The target is an HPt domain-containing protein from Bacteroidota.

Target sequence: MTKSFMEEEIMFNTALLEELGDNHSLLIIMNFFLTSTPKDLKELQEFVAQKNYHEIYKKAHKLKGAVAMLKAHKMVEVLLLLESAAEIDQNMTMVESLVGIFNKMYQVLERQMLEAMAVLKSDLEQNAQKN

Starting binder sequence: SDDEFERELEKLREDFERQYSRVIKEIKDILEELKKNPDDEEAIKKLEEELDEAFDDMGRVWDKFDDKLREIRRRQ

Predicted structure:
């Protein structure tokens, strides 16, 4: 099956904008997410290397809240499975697989968010010139 | 029954949406404060810590949703 036939899923959309009410607020949240999440992912990898199931669970839980805020439902599902794999199953093979899947999904989300941010910044710049 | 299952899922969705909206309101309040203090590094750092806590709160909202969903599915 070719990559184009299994096209890359949309991980991010601007649905959160309707809740926040303006582009500036959405940009602040997106920037905060993109600056804080790489640190959380790095710590998750360290806890996996340590085989520290409790800390893996706690980090997955934190990441779940962040991606849920962005309405990235597919990523929430992966983190729910990761939480169970760490806390209930205590299965490192499953944990490593789910962390790998999540990292790949994050790469897609990051790219989509950067593209959306560029559009939002352009819109704000155009509106400021009209004032 | 299917009707009872659907009613339980509807109630779960409504509770989740209510809790999600509560967290979003917290976020909006934090963002309004950030907009007032765009150059104050200490204020920005404090408000970013509050954003981080709001993200954790969303995680707890999902814990409640997930626990209830598992309970409903076990009875089905």
């Amino acid at each position: 099956m070719t990559k184009s036939f299994m096209e890359e899923e949309i991980m991010f959309n601007t649905a959160l904008l309707e809740e926040l009410g303006d582009n500036h607020s959405l940009l602040i949240i997106m920037n905060f997410f993109l600056t804080s999440t790489p640190k959380d992912l790095k710590e998750l990898q360290e806890f996996v290397a340590q085989k520290n199931y409790h800390e893996i669970y706690k980090k997955a839980h934190k990441l779940k809240g962040a991606v849920a805020m962005l309405k990235a439902h597919k990523m929430v599902e992966v983190l729910l499975l990761l939480e169970s794999a760490a806390e209930i199953d205590q299965n490192m093979t499953m944990v490593e697989s789910l962390v790998g899947i999540f990292n790949k999904m994050y790469q897609v989300l990051e790219r989509q968010m950067l593209e959306a941010m560029a559009v939002l910044k352009s819109d704000l710049e155009q509106n400021a010139q009209k004032n | 029954s299917d009707d009872e299952f659907e009613r339980e899922l509807e109630k779960l969705r409504e509770d989740f949406e209510r809790q999600y909206s509560r967290v979003i309101k917290e976020i909006k309040d934090i963002l309004e404060e950030l907009k007032k203090n765009p150059d104050d590094e200490e204020a920005i750092k404090k408000l970013e810590e509050e954003l981080d806590e709001a993200f954790d709160d969303m995680g707890r909202v999902w814990d409640k949703f997930d626990d209830k969903l598992r309970e409903i599915r076990r009875r089905q």

All structures and binding outcomes here are computed predictions, and none has been measured experimentally.

## Mutant 1

Glutamine in place of Trp62, with threonine in place of Asp66, is predicted to improve binding. On the binder's second helix, Gln62 keeps tryptophan's contact with target Val76 and trades Ala68 for Lys64. Thr66 still meets target Leu80, which may prefer an uncharged neighbour. The binder's Glu17 also gains a salt bridge to target Lys71. Neither edit can be credited alone, and both carry forward.

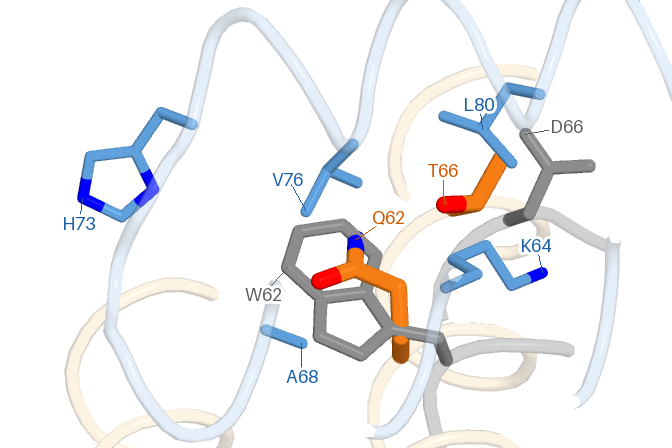
Gln62 and Thr66 near target Lys64, Val76 and Leu80, with old side chains gray, new ones orange and target residues blue. Dashes in these pictures mark polar contacts in a single prediction; the text follows the consensus of the predictions, so the two can differ.

## Mutant 2

With tryptophan in place of Leu51 and isoleucine in place of Met58, binding is likely to be poorer than the running best's. Trp51 extends leucine's contacts with target Ile29 and Phe32 to Phe33, Ala66 and Met69. But where Met58 lay across target Gly65, Ala68 and Met69, Ile58 only grazes Ala68. Lost reach at 58 or crowding at 51 could be responsible.

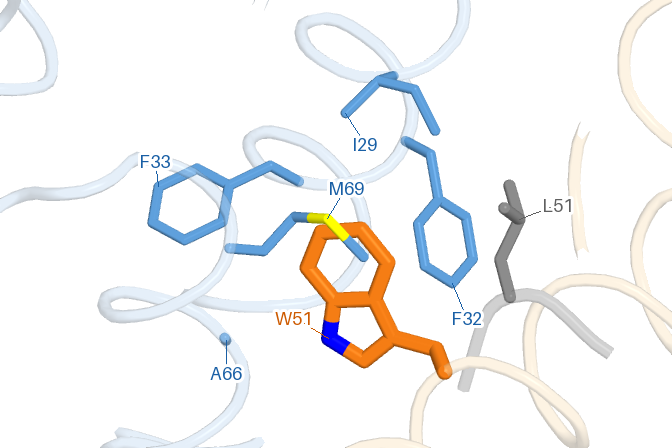
Tryptophan in place of Leu51, with target Ile29, Phe32 and Met69.

## Mutant 3

Leucine in place of Ala54, with glutamate in place of Arg60, leaves the modelled complex about as stable. Position 54 only brushes target Met69 with either side chain. Glu60 meets target His61, whereas arginine had no lasting partner. Both positions seem peripheral, and neither edit is kept.

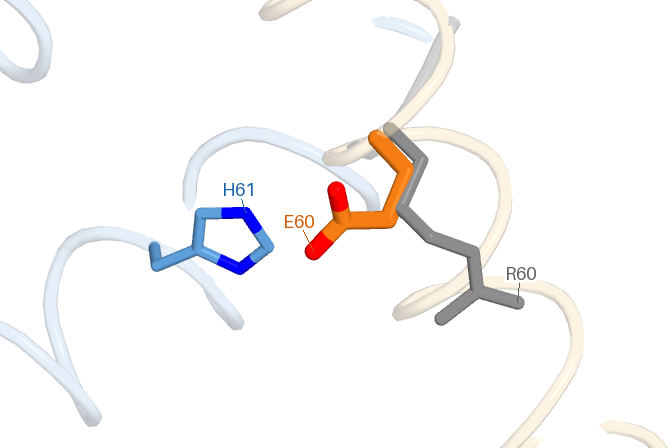
Glutamate in place of Arg60, with target His61.

## Mutant 4

With glutamate in place of Ile24 and serine in place of Thr66, we'd expect much weaker binding. Ile24, on the binder's first helix, rested against target Glu19, and Thr66 against target Leu80. No reliable pose emerges, but glutamate could repel Glu19, and serine offers Leu80 less nonpolar surface.

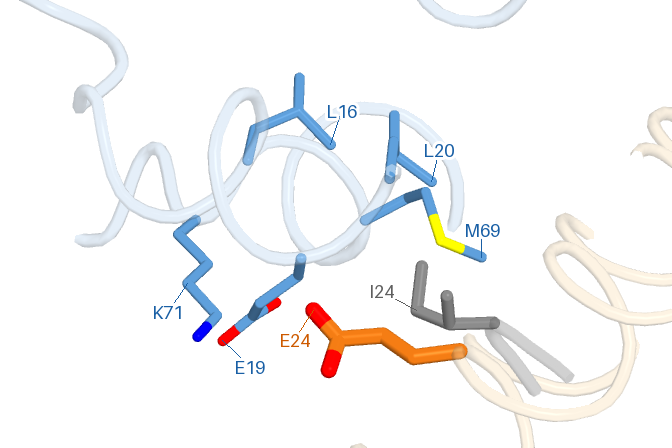
Glutamate in place of Ile24, with target Leu16, Glu19 and Leu20.

## Mutant 5

Methionine in place of Lys28, with valine in place of Asp52, is predicted to weaken binding. Met28 still touches target Leu20 but cannot make lysine's hydrogen bond to the backbone of target Glu19. Val52 touches target Lys62 without aspartate's salt bridge. The binder's Lys35 also loses its bridge to target Asp22, so nonpolar contact seems a poor substitute for these polar links.

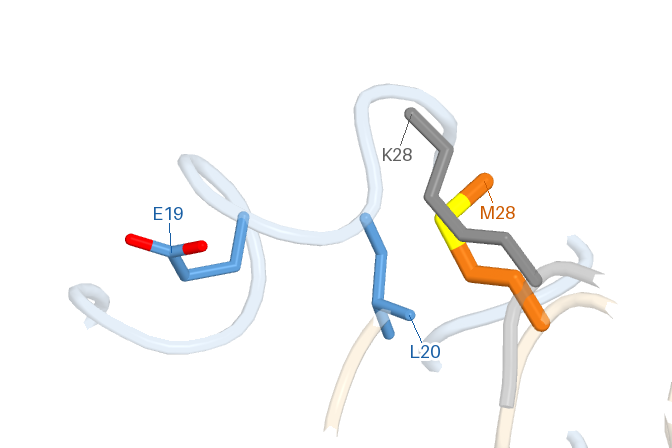
Methionine in place of Lys28, with target Glu19 and Leu20.

## Mutant 6

If leucine goes in place of Phe55 and glutamine in place of Gly59, binding is likely to be poorer. Of phenylalanine's target partners, Leu55 keeps Phe32 and loses Ala66 and Met69. Gln59 hydrogen-bonds to target His61, which glycine hardly reached. Polar links from the binder's Lys28 and Lys35 disappear, suggesting that the binder shifts, though either edit could cause that.

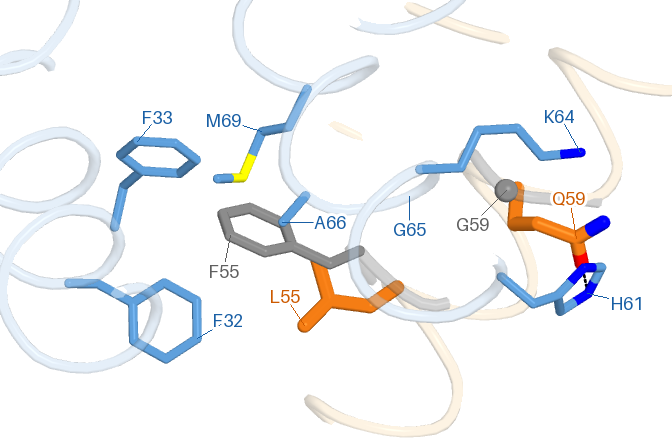
Leu55 and Gln59, with target Phe32, His61, Ala66 and Met69.

## Mutant 7

Lysine in place of both Glu17 and Leu51 greatly destabilizes the predicted complex, leaving no trustworthy pose. Glu17 sat near target Glu19 but paired with target Lys71, which lysine would repel. Lys51 would bring a charge to the hydrophobic patch at target Ile29 and Phe32.

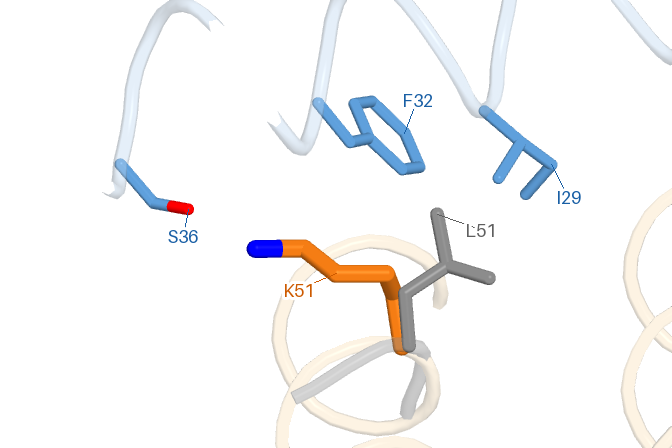
Lysine in place of Leu51, with target Ile29, Phe32 and Ser36.

## Mutant 8

For isoleucine in place of Glu17 and glutamate in place of Asp52, we'd expect binding far below the running best's. Isoleucine cannot pair with target Lys71. Glu52 keeps the charge that attracted target Lys62, but its extra length might spoil the geometry. Without a dependable pose, both explanations are tentative.

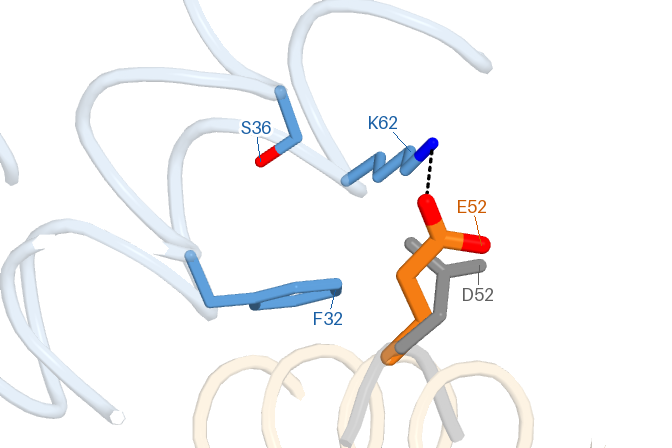
Glutamate in place of Asp52, with target Phe32, Ser36 and Lys62.

## Mutant 9

Phenylalanine in place of Leu51, with leucine in place of Gly59, is predicted to weaken binding sharply, and the pose becomes uncertain. Leu51 fitted against target Ile29 and Phe32, while Gly59 lay just off target His61, Lys64 and Gly65. Both replacements add bulk, perhaps more than the space between the helices allows.

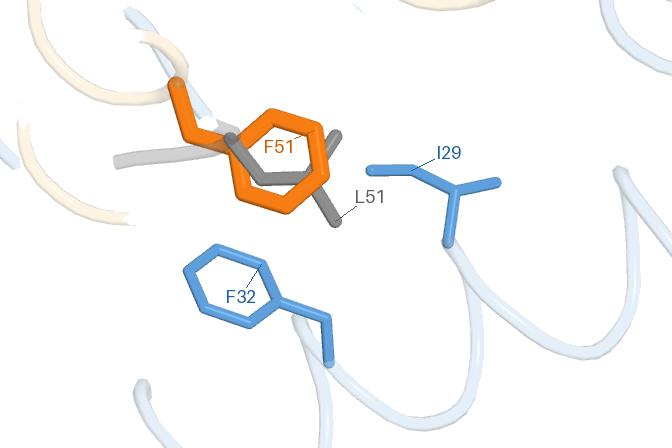
Phenylalanine in place of Leu51, with target Ile29 and Phe32.

## Mutant 10

With phenylalanine in place of Tyr20, binding is likely to be poorer. Tyrosine lay against target Glu19, Met69 and Lys71 and hydrogen-bonded to the Met69 backbone. Only the hydroxyl is removed, yet no reliable pose remains, which suggests that this bond helps anchor the first helix.

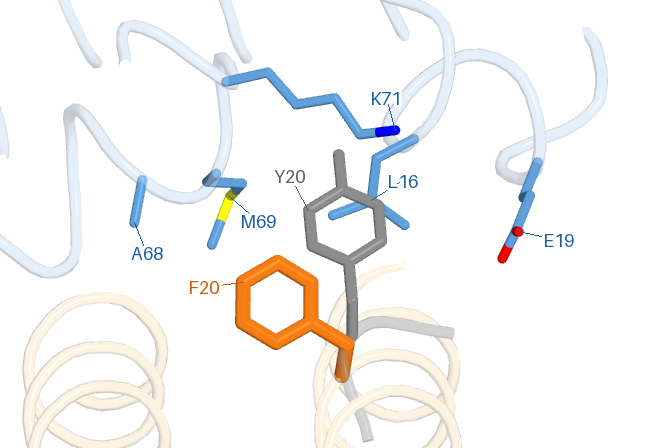
Phenylalanine in place of Tyr20, with target Glu19, Met69 and Lys71.

## Mutant 11

Glutamate in place of Leu51, with proline in place of Asp56, strongly destabilizes the computed complex, and the binder cannot be placed with confidence. Glu51 would press a charge against target Ile29 and Phe32. Asp56 only skimmed target Lys62, but proline lacks the backbone NH a helix needs and could kink the second helix.

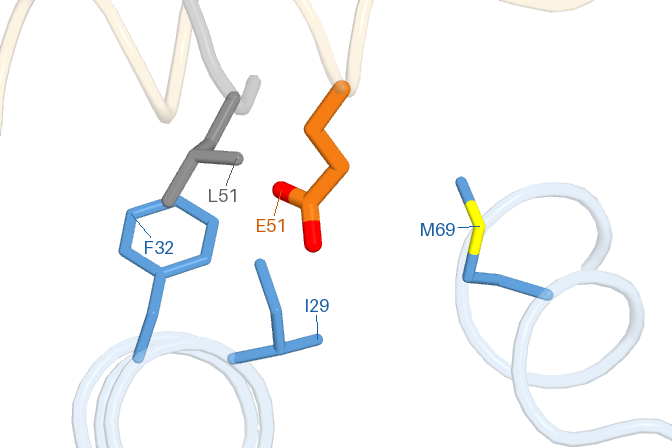
Glutamate in place of Leu51, overlaid on the earlier pose, with target Ile29 and Phe32.

## Mutant 12

For isoleucine in place of Lys28, we'd expect weaker binding. Lysine stretched along target Leu20 to hydrogen-bond with the Glu19 backbone. The new pose is uncertain, but isoleucine, like methionine earlier, has no side-chain donor for that bond.

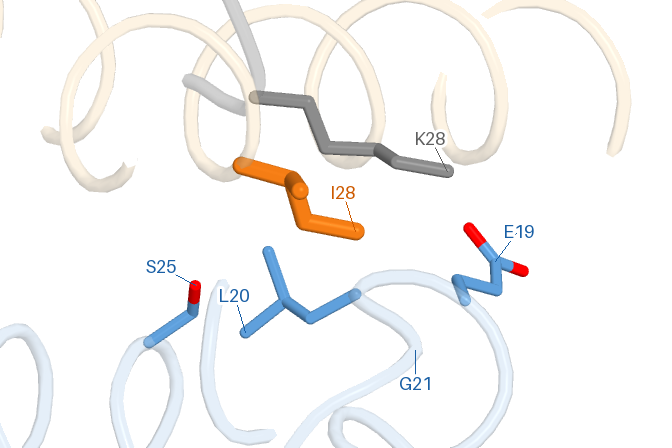
Isoleucine in place of Lys28, overlaid on the earlier pose, with target Glu19 and Leu20.

## Mutant 13

Asparagine in place of Gly59 is predicted to weaken binding. Where glycine made little contact, Asn59 hydrogen-bonds to the backbones of target His61 and Gly65. However, the binder's Lys28, Glu48 and Phe55 each lose a contact. Making room for asparagine may cost more than its bonds repay.

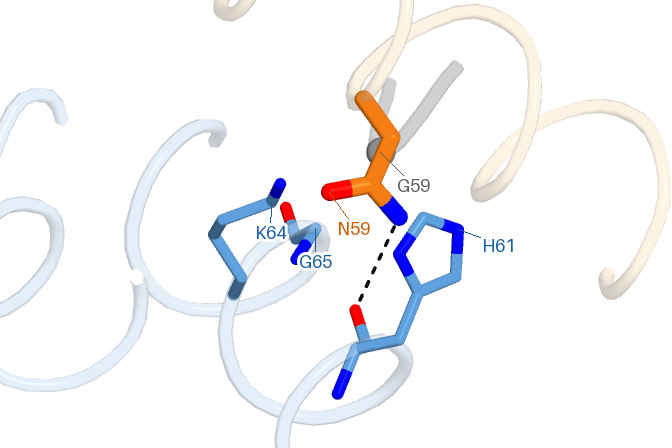
Asparagine in place of Gly59, with target His61, Lys64 and Gly65.

## Mutant 14

If alanine goes in place of Gly59, binding is likely to be far better. Its methyl group rests on target His61, apparently filling a gap too small for asparagine, glutamine or leucine. Alanine also favors a helix more than glycine does. Contacts elsewhere are both gained and lost, and this mutant becomes the running best.

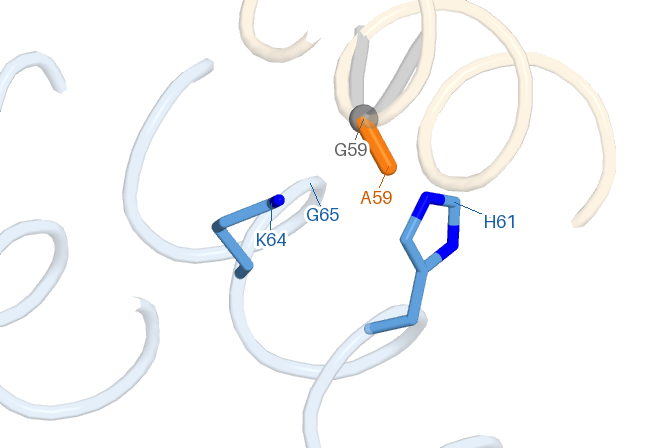
Alanine in place of Gly59, with target His61, Lys64 and Gly65.

## Mutant 15

Isoleucine in place of Tyr20, with asparagine in place of Ile24, greatly destabilizes the modelled complex. Ile20 keeps target Leu16 and Met69 but loses Glu19, Lys71 and the backbone hydrogen bond. Asn24 leaves target Leu16, Glu19 and Met69 for Leu20. The first helix seems to lose both a polar anchor and nonpolar cover.

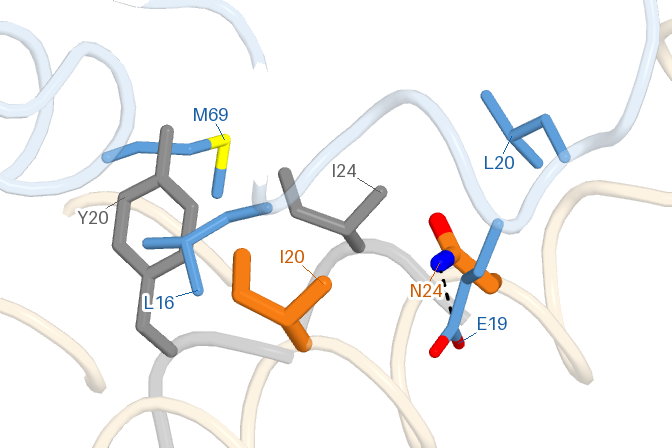
Ile20 and Asn24, with the old binder overlaid on the new pose, near target Leu16, Glu19 and Met69.

## Mutant 16

For leucine in place of Phe55 and valine in place of Asp56, we'd expect stronger binding than the running best's. Leu55 gives up target Phe32, keeps Gly65, Ala66 and Met69, and adds Lys62. Val56 meets target Lys62 as aspartate did, plausibly along its hydrocarbon stem. The binder's Lys28 moves its hydrogen bond to the target's Leu20 backbone. Leu55 fared worse alongside Gln59, so its surroundings may matter. Both edits carry forward, with no way to divide the credit.

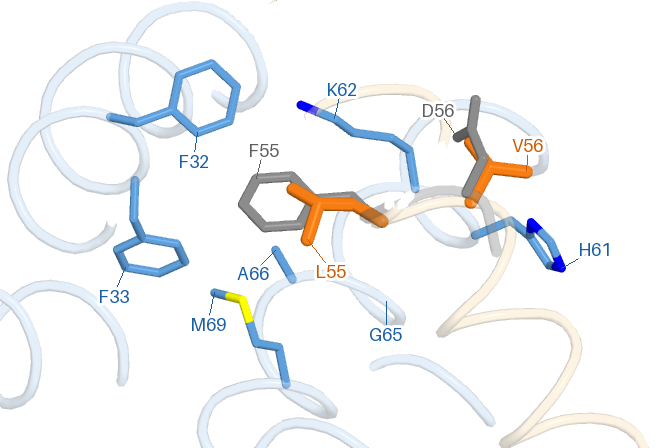
Leu55 and Val56, with target Phe32, Lys62, Ala66 and Met69.

## Mutant 17

Methionine in place of Ile27, with arginine in place of Lys35, is predicted to weaken binding. Met27 keeps target Met69 and swaps Ile29 for Phe32. Arg35 retains only target Ile28, losing lysine's contact with His24, salt bridge to Asp22 and hydrogen bond to Ser25. The charge is unchanged, so side-chain shape may matter here.

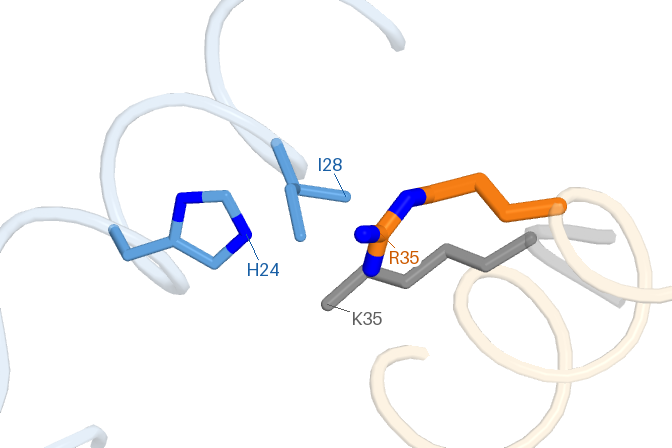
Arginine in place of Lys35, with the old binder overlaid on the new pose, near target His24 and Ile28.

## Mutant 18

With valine in place of both Lys28 and Met58, binding is likely to be much poorer. Val28 touches target Ser25 and Ile29 but loses the bond to the Leu20 backbone. Val58 keeps target Gly65 and Ala68 but misses Met69. As before, short, branched residues seem to lack the reach these positions need.

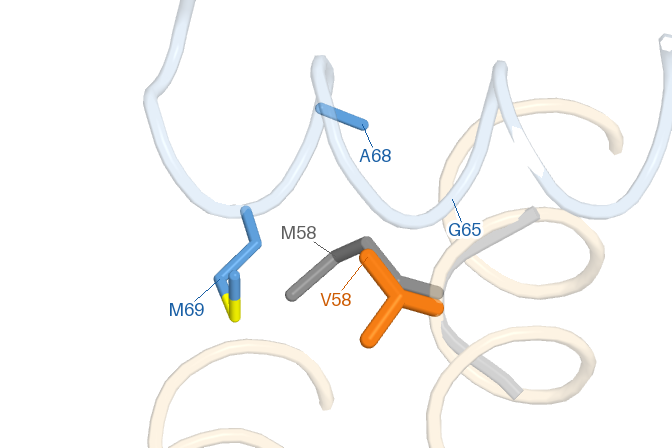
Valine in place of Met58, with target Gly65, Ala68 and Met69.

## Mutant 19

Serine in place of Glu48, with tyrosine in place of Asp63, severely destabilizes the predicted complex, and no convincing pose is found. Glu48 lay against target Phe32, which serine may not reach. Asp63, though near target Glu83, hydrogen-bonded to His61 and paired with Lys64. Tyrosine would remove that salt bridge and add bulk.

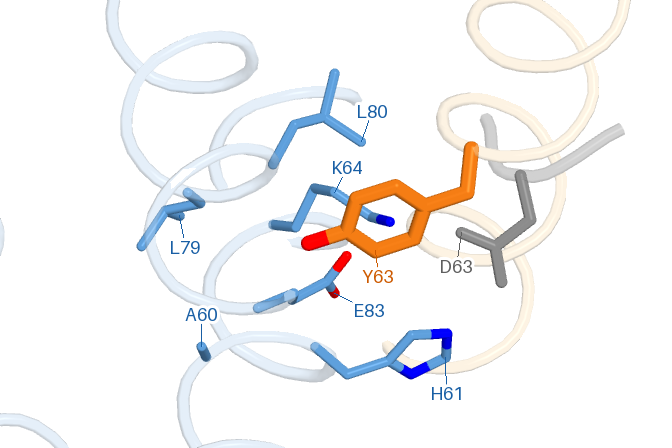
Tyrosine in place of Asp63, overlaid on the earlier pose, with target His61, Lys64 and Glu83.

## The final design

The best design overall is mutant 16, with Leu55, Val56, Ala59, Gln62 and Thr66. It has a confidently modelled interface and is predicted to bind far better than the starting binder.

Final sequence: SDDEFERELEKLREDFERQYSRVIKEIKDILEELKKNPDDEEAIKKLEEELDEALVDMARVQDKFTDKLREIRRRQ

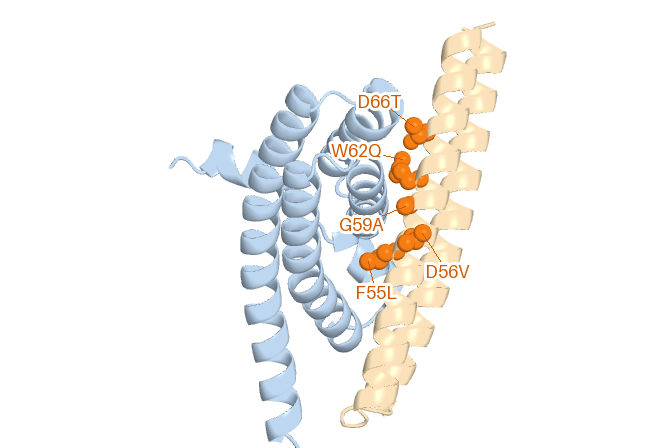
The final complex, with the target pale blue, the binder pale orange and changed side chains as orange spheres.

The predictions favor a nonpolar centre of moderate bulk. The binder's Ile27, Leu31, Leu51, Leu55 and Met58 cover the target's Ile29, Phe32 and Met69 region, with Ile24 and Val56 at its edges. Position 59 does best with a single methyl against target His61, and uncharged Gln62 and Thr66 are tolerated beside target Val76 and Leu80.

Around that centre, they favor precisely placed polar groups: the Tyr20 hydroxyl and Lys28 amine for the target's backbone, and salt bridges from Glu17, Lys35, Asp52 and Asp63 to target Lys71, Asp22, Lys62 and Lys64, respectively. They discourage removing those groups, anything larger than alanine at 59, charged or aromatic residues at 51, polar residues at 24, branched residues at 58 and proline within the helix, although many of these warnings rest on paired edits.